The target is the PhiH1 repressor-like protein from Halobacteria.

Target sequence: MSTAEPIMDADDMRDADWAILEVLREGRANAPLIAEQAGYSAQYVRERLGRLKQDDIVEPLGHGMYAINPEEIPNREDGDA

Starting binder sequence: NNLSETVRVIGKAEFDFLDKKGNPIREIVWFMKTIPKSEKDQAKEIAYNYAESIREEVAKEYGVKEEDIKPSYRVTIIEEVKQ

Folding the sequences together gives this model.
Amino acid sequence: MSTAEPIMDADDMRDADWAILEVLREGRANAPLIAEQAGYSAQYVRERLGRLKQDDIVEPLGHGMYAINPEEIPNREDGDA
Amino acid sequence: NNLSETVRVIGKAEFDFLDKKGNPIREIVWFMKTIPKSEKDQAKEIAYNYAESIREEVAKEYGVKEEDIKPSYRVTIIEEVKQ
Repeated sequence: MSTAEPIMDADDMRDADWAILEVLREGRANAPLIAEQAGYSAQYVRERLGRLKQDDIVEPLGHGMYAINPEEIPNREDGDA
Repeated sequence: NNLSETVRVIGKAEFDFLDKKGNPIREIVWFMKTIPKSEKDQAKEIAYNYAESIREEVAKEYGVKEEDIKPSYRVTIIEEVKQ
């Protein structure tokens, strides 16, 4: 609690992060597919997936696949505001 | 050595099965792979093998037999080398 928080809140989420999560709501997917569907470069998607993974919002499943952890996703209405 | 010499393979798999309690489960797996154009004829096999490796992982996650997971696969090949 008194340490730096690694957890993103809703205000830390970028448009790309929300787009990634929307793709992963359909099912588990790899980064190239996520990029294709979300409309971002694969490189940027991998960077954002790494950030989302640090906060356990997504989970790498092997073979380059990712899934969401729904309980870790910030509420859009629940920011610190 | 030429990025224009590739094709994109998009695969979607649906794995339908019962979990250990008998609840119906449907896992959706969606992926894209870029392969050399010279391997285009193997695109479906590459996608199926990749999806089968995921099916094995799903079986382990749920503690069920892989053979009890009913797969359905859809594979699309996209040639984007022109643009």

All structures and outcomes described here are computed, and none has been confirmed by experiment.

## Variant 1

The binder receives three replacements: glutamate 27 to proline, phenylalanine 31 to histidine and glutamate 61 to valine. Both glutamates form salt bridges with target Arg28, while Phe31 only grazes target Asn30, Leu33 and Met65. The variant is predicted to bind far worse, and the starting design remains the running best. No reliable pose emerges. Lost charge pairing and a proline within a strand are both plausible causes.

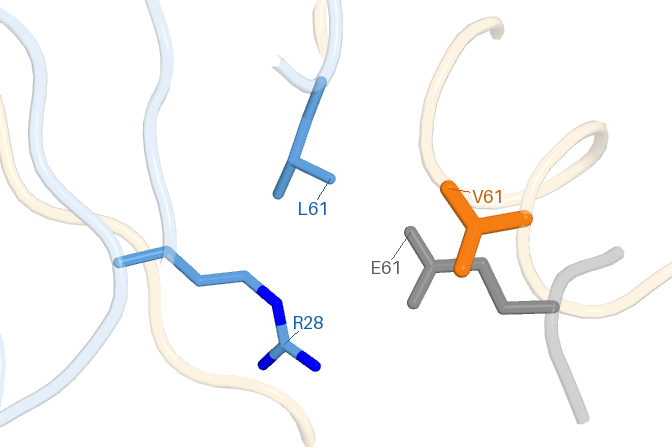
Glutamate 61 to valine near target Arg28 and Leu61, with the old side chain gray, the new one orange and target residues blue. The close-ups each come from a single predicted structure, whose polar contacts are dashed; the text follows the consensus of the predictions, so the two can differ.

## Variant 2

Changing glutamate 61 to aspartate shortens a helix residue that pairs with target Arg28. The modelled interaction gets weaker. The salt bridge survives, so the contacts do not explain the loss, though the shorter side chain may reach its partner less comfortably.

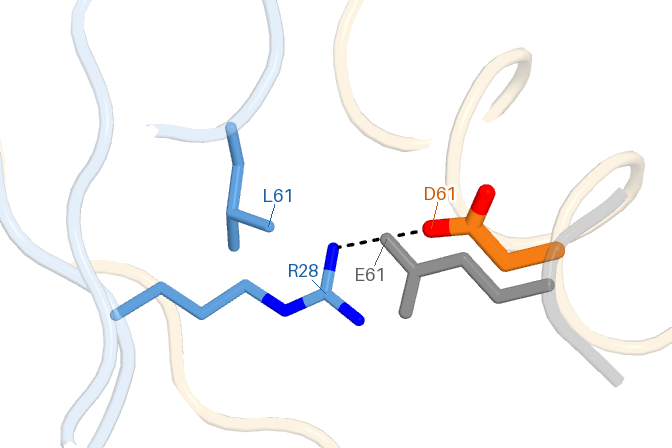
Glutamate 61 to aspartate beside target Arg28 and Leu61.

## Variant 3

This variant combines arginine 8 to isoleucine, glutamate 27 to leucine and phenylalanine 31 to tyrosine. Arg8 and Glu27 form salt bridges with target Glu36 and Arg28, respectively, and Phe31 makes only glancing contact. The combination ranks worse. Both bridges disappear, and Tyr31 merely brushes target Asn30 and Leu33, but the cost cannot be assigned to one replacement.

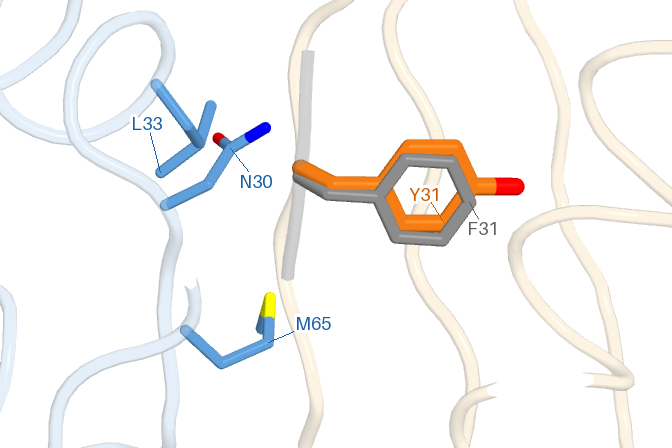
Phenylalanine 31 to tyrosine with target Asn30, Leu33 and Met65.

## Variant 4

The replacements are isoleucine 28 to valine, valine 58 to glutamine and glutamate 61 to proline. Ile28 rests on target Glu26 and Gly27 and hydrogen-bonds backbone to backbone with target Arg28, which Val58 skims and Glu61 pairs with. Together they are predicted to impair binding severely, and the binder cannot be placed with confidence. Proline is a reasonable suspect, since it removes a charge and tends to disrupt helices.

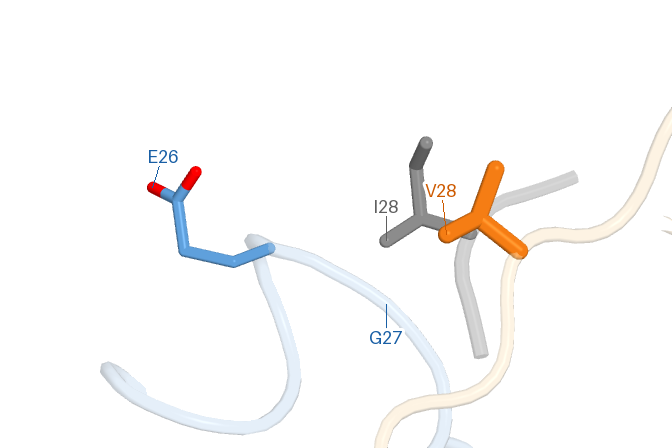
Isoleucine 28 to valine near target Glu26 and Gly27.

## Variant 5

Methionine 32 to leucine alters a strand residue that lies against target Pro32, Leu33 and Glu36 and hydrogen-bonds through its backbone to target Asn30. The replacement is predicted to be harmless but is not retained. Leu32 preserves these contacts, suggesting that either hydrophobic side chain fits, although binder Ile28 and Trp30 lose some of theirs.

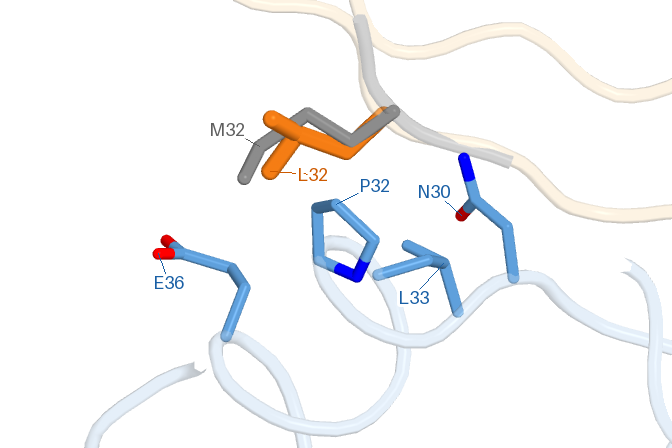
Methionine 32 to leucine among target Asn30, Pro32, Leu33 and Glu36.

## Variant 6

Arginine 8 to lysine accompanies isoleucine 28 to threonine and valine 29 to glutamine. The original residues contact target Glu36, the Glu26 to Arg28 stretch, and Arg28, respectively. The variant is predicted to bind worse. Lys8 keeps the salt bridge and Gln29 still meets target Arg28, but Thr28 loses target Glu26, and binder Trp30 loses target Val23 and Gln37. A more polar strand may pack less well here.

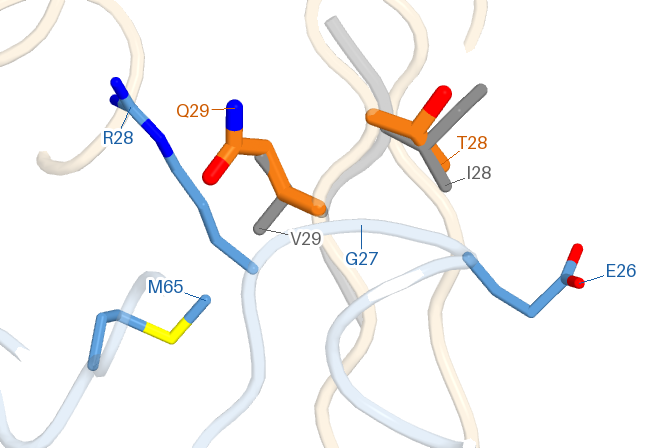
Isoleucine 28 to threonine and valine 29 to glutamine with target Glu26, Gly27, Arg28 and Met65.

## Variant 7

Valine 29 to alanine trims a strand residue that leans on target Arg28. The modelled interaction gets stronger, and this variant becomes the running best. Ala29 still touches Arg28, while binder Trp30 lets go of target Val23 and Gln37. The contacts offer no clear explanation, though a smaller side chain may ease crowding around the arginine.

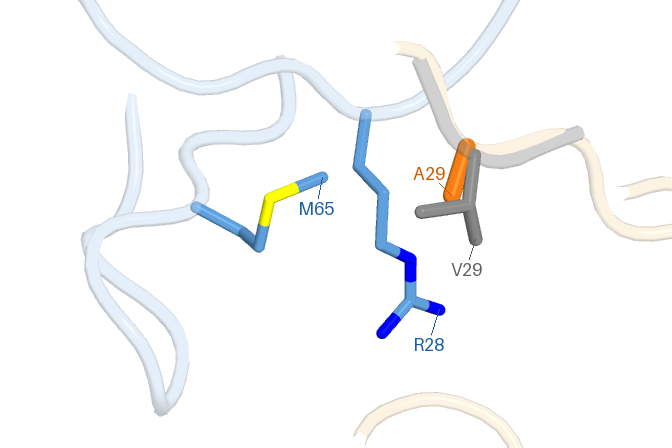
Valine 29 to alanine beside target Arg28 and Met65.

## Variant 8

The next replacements are arginine 8 to phenylalanine, serine 53 to asparagine and valine 58 to alanine. Arg8 pairs with target Glu36, Ser53 rests on target His63, and Val58 grazes target Arg28. The variant ranks worse than the running best. Phe8 finds no lasting partner and the other two positions keep their contacts, which leaves the responsible replacement unclear.

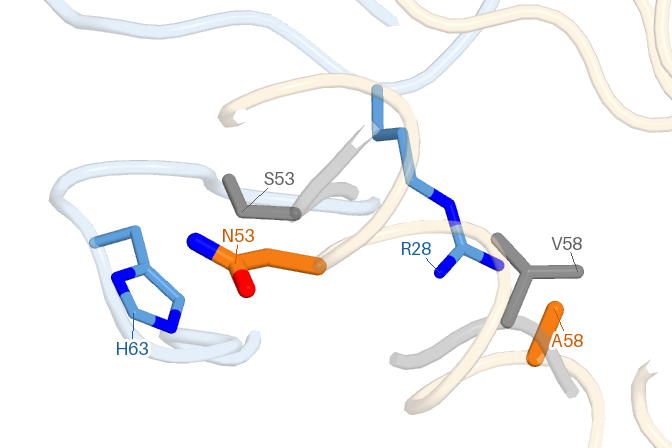
Serine 53 to asparagine and valine 58 to alanine near target Arg28 and His63.

## Variant 9

This variant brings together lysine 12 to arginine, tryptophan 30 to leucine and glutamate 57 to glutamine. Lys12 has no steady target partner. Trp30 packs against target Leu33 and shares backbone hydrogen bonds with target Arg28 and Asn30, while Glu57 now only skims target Leu61 and His63.

The set is predicted to improve binding, and all three join Ala29 in the running best. Arg12 forms a salt bridge with target Glu26, and Leu30 adds packing against that glutamate while keeping the earlier contacts. Gln57 hydrogen-bonds to target Arg28 and the backbone of target Leu61 and Gly62, and also rests on Leu61. Unlike a carboxylate, its amide can both donate and accept hydrogen bonds. Binder Ile54 also gains packing against target His63. Any of the three replacements may contribute.

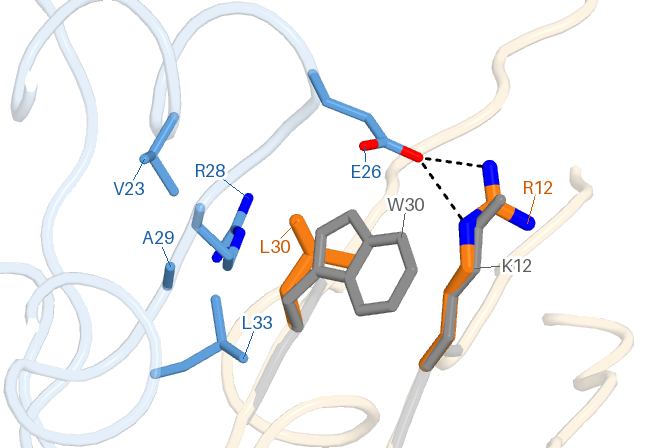
Tryptophan 30 to leucine and lysine 12 to arginine with target Val23, Glu26, Arg28, Ala29 and Leu33.

## Variant 10

Isoleucine 10 to serine is combined with glutamate 27 to leucine and tyrosine 50 to leucine. Ile10 brushes target Leu33, Glu27 pairs with target Arg28, and Tyr50 lies against target His63 and Met65 while hydrogen-bonding to the His63 backbone. The combination is predicted to be harmful. Leu27 trades the salt bridge for packing, Leu50 hardly reaches His63, and binder Ile54 loses that histidine. Leucine's lack of both ring and hydroxyl at position 50 probably contributes.

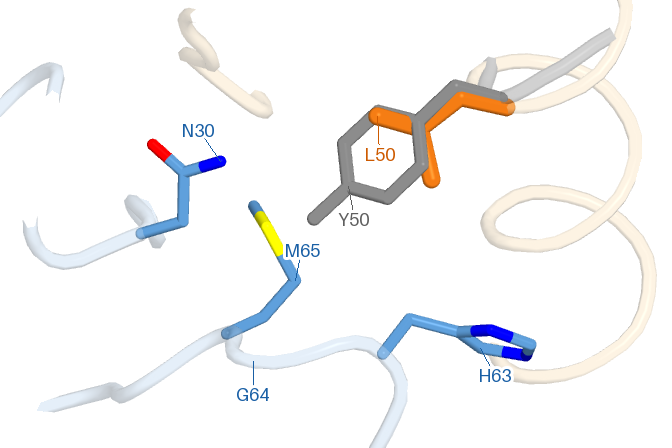
Tyrosine 50 to leucine near target Asn30, His63, Gly64 and Met65.

## Variant 11

The replacements are isoleucine 10 to leucine, valine 58 to phenylalanine and glutamate 61 to isoleucine. Ile10 and Val58 lightly touch target Leu33 and Arg28, respectively, and Glu61 pairs with Arg28. The modelled interaction gets much weaker. Phe58 and Ile61 both meet target Leu61, and Phe58 also presses on Arg28, but the salt bridge is gone and binder Ile28, Ala29 and Ile54 each lose packing. The added bulk may displace the arginine while depriving it of a charged partner.

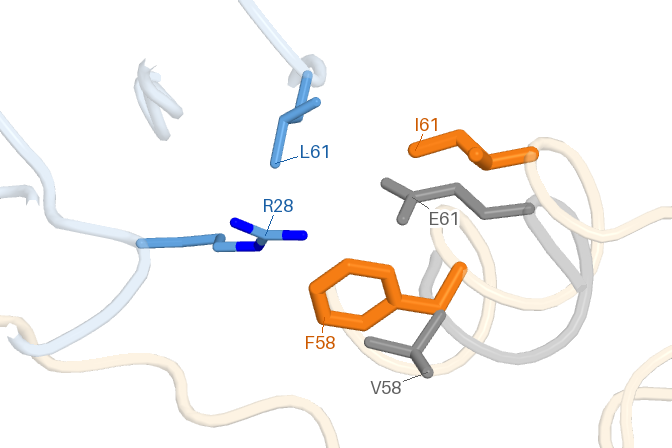
Valine 58 to phenylalanine and glutamate 61 to isoleucine beside target Arg28 and Leu61.

## Variant 12

Here arginine 8 to lysine joins isoleucine 28 to aspartate and phenylalanine 31 to leucine. Arg8 pairs with target Glu36, Ile28 covers target Glu26 and Gly27, and Phe31 now rests on target Met65. The variant ranks far worse and yields no trustworthy pose. Asp28 would put a negative charge beside target Glu26, a plausible cause that is not tested separately.

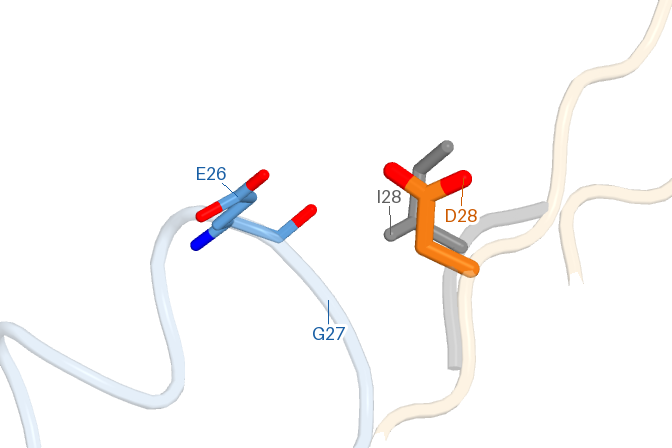
Isoleucine 28 to aspartate near target Glu26 and Gly27, with the variant superimposed on the earlier design's pose.

## Variant 13

Leucine 30 to glutamate places a charge in the strand where the binder packs against target Glu26 and Leu33. This is predicted to impair binding. Glu30 keeps the backbone hydrogen bonds and the Leu33 contact, but both it and binder Ile28 lose Glu26, and binder Ile54 loses target His63. Repulsion between the glutamates is a likely reason.

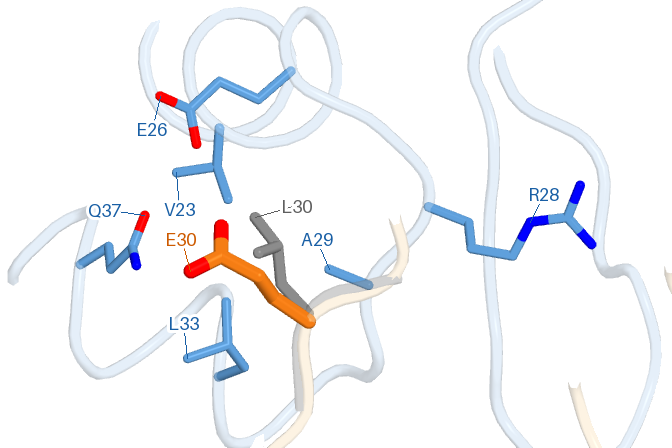
Leucine 30 to glutamate among target Val23, Glu26, Arg28, Ala29, Leu33 and Gln37.

## Variant 14

The binder receives arginine 8 to tyrosine, glutamine 57 to aspartate and glutamate 61 to phenylalanine. Arg8 and Glu61 pair with target Glu36 and Arg28, while Gln57 links that arginine to the target backbone at Leu61 and Gly62. The variant is predicted to bind worse. Neither aromatic residue makes steady contact, and Asp57 hydrogen-bonds to target His63 instead. The loss of polar partners around Arg28 may account for the decline.

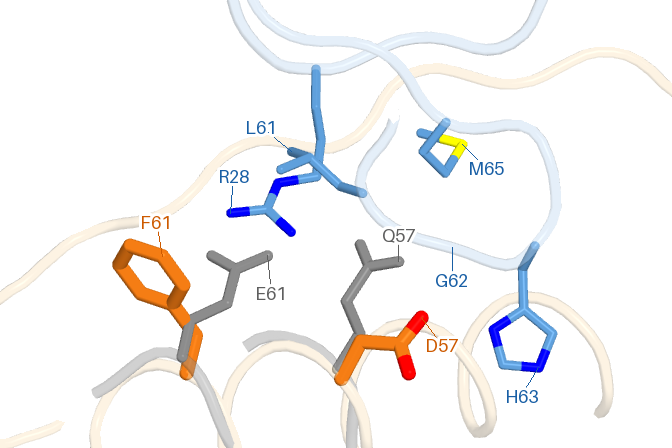
Glutamine 57 to aspartate and glutamate 61 to phenylalanine with target Arg28, Leu61, Gly62, His63 and Met65.

## Variant 15

Isoleucine 28 to tryptophan enlarges the side chain lying on target Glu26 and Gly27. The result ranks worse. Trp28 retains the backbone hydrogen bond to target Arg28 but loses the packing, suggesting that its large ring cannot settle against this loop.

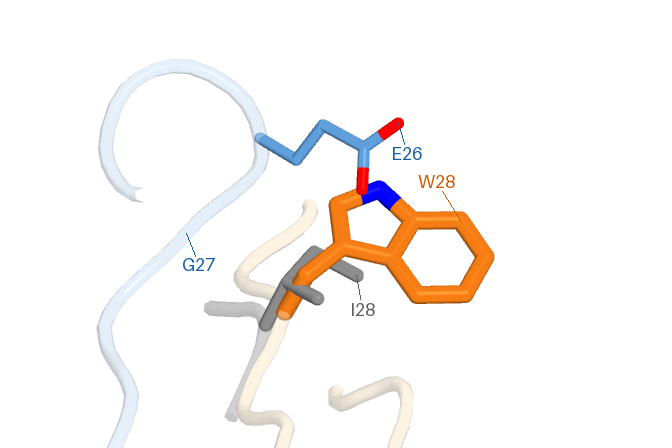
Isoleucine 28 to tryptophan beside target Glu26 and Gly27.

## Variant 16

Isoleucine 28 to valine, this time alone, shortens the same side chain over target Glu26 and Gly27. The modelled interaction is essentially unchanged, and the running best keeps isoleucine. Val28 preserves the contacts, so a compact branched side chain seems sufficient. The severe loss in variant 4 therefore probably arose from the helix replacements.

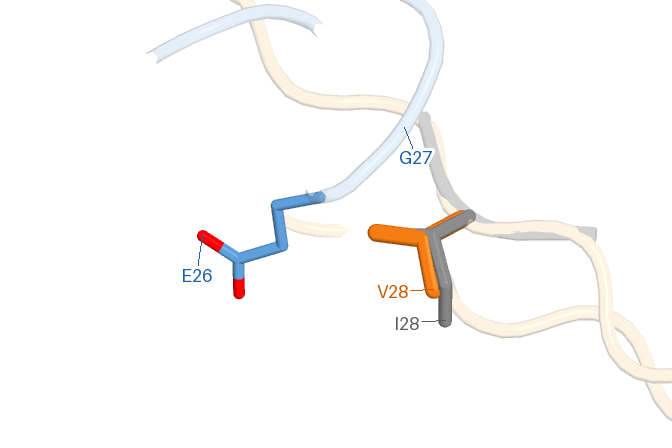
Isoleucine 28 to valine beside target Glu26 and Gly27.

## Variant 17

Arginine 8 to asparagine changes the binder's salt-bridge partner for target Glu36. The variant ranks about the same and is not carried forward. Asn8 makes no steady contact, so the bridge appears dispensable, and its loss alone is unlikely to explain variants 3, 8 and 14.

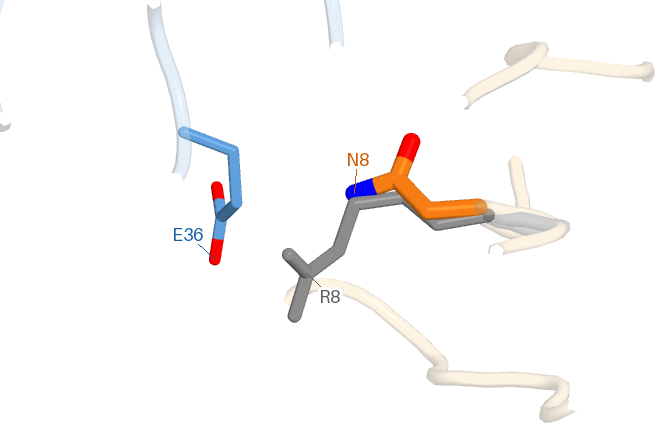
Arginine 8 to asparagine near target Glu36.

## Variant 18

Glutamate 27 to glutamine neutralizes a strand residue paired with target Arg28. The replacement is predicted to be harmless, and the running best stands. Gln27 hydrogen-bonds to the arginine, suggesting that a polar partner suffices here without a full charge.

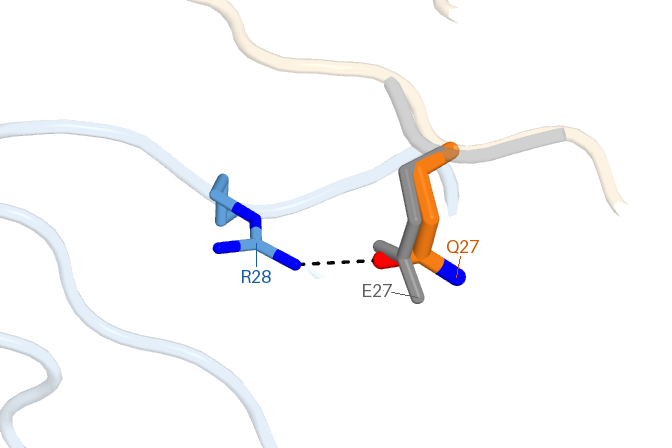
Glutamate 27 to glutamine beside target Arg28.

## Variant 19

The replacements are glutamate 39 to methionine, serine 53 to alanine and isoleucine 77 to valine. Glu39 and Ile77 have no steady target contact, and Ser53 now only grazes target His63. Predicted binding stays about level, and none is retained. The contacts are unchanged, as expected for positions at or beyond the edge of the interface.

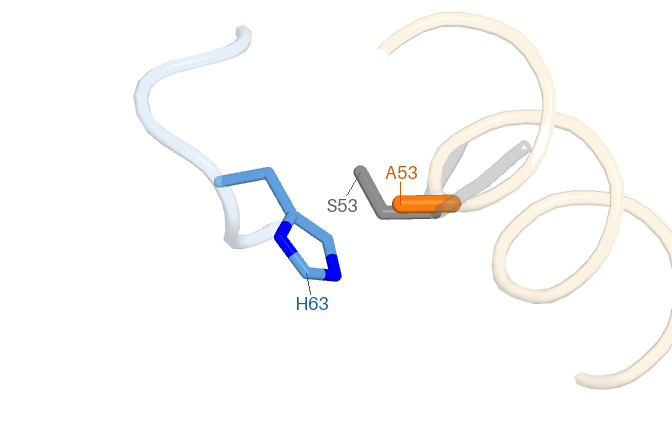
Serine 53 to alanine near target His63.

## The preferences of the target

The best design overall is variant 9, which carries Arg12, Ala29, Leu30 and Gln57. It has a confidently modelled interface and is predicted to bind far better than the starting design.

Final binder sequence: NNLSETVRVIGRAEFDFLDKKGNPIREIALFMKTIPKSEKDQAKEIAYNYAESIREQVAKEYGVKEEDIKPSYRVTIIEEVKQ

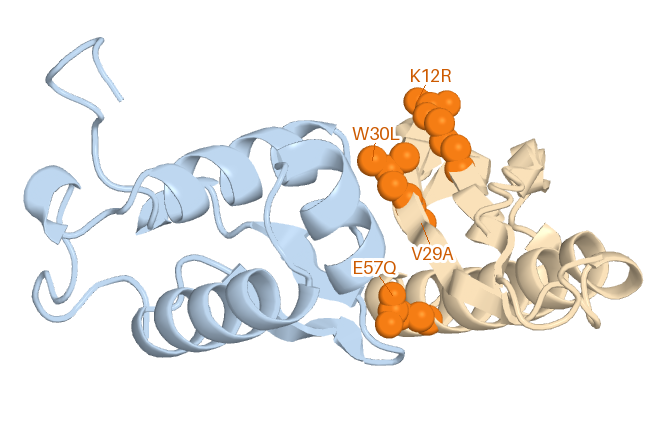
The final complex, with the target pale blue, the binder pale orange and the side chains that differ from the start as orange spheres.

The predictions favor a binder strand that pairs its backbone with target Arg28 and Asn30 and carries modest hydrophobic side chains: isoleucine or valine at 28, alanine at 29, leucine at 30, and methionine or leucine at 32. These cover target Glu26 to Arg28 and the helix around target Leu33.

Target Arg28 is best served by polar partners, namely glutamate or glutamine at binder position 27, glutamine at 57, and glutamate in preference to aspartate at 61. Binder Arg12 complements target Glu26, although Arg12, Leu30 and Gln57 are supported only as a group. Binder Tyr50 and Ile54 cover target His63 and Met65, with Phe31 also resting on that methionine, whereas the salt bridge from binder Arg8 appears optional.

The predictions argue against acidic binder residues facing target Glu26 and against tryptophan at position 28. On the less direct evidence of combined replacements, they also disfavor proline in the contacting strand or helix, leucine in place of Tyr50, and hydrophobic substitutes for the polar residues surrounding target Arg28.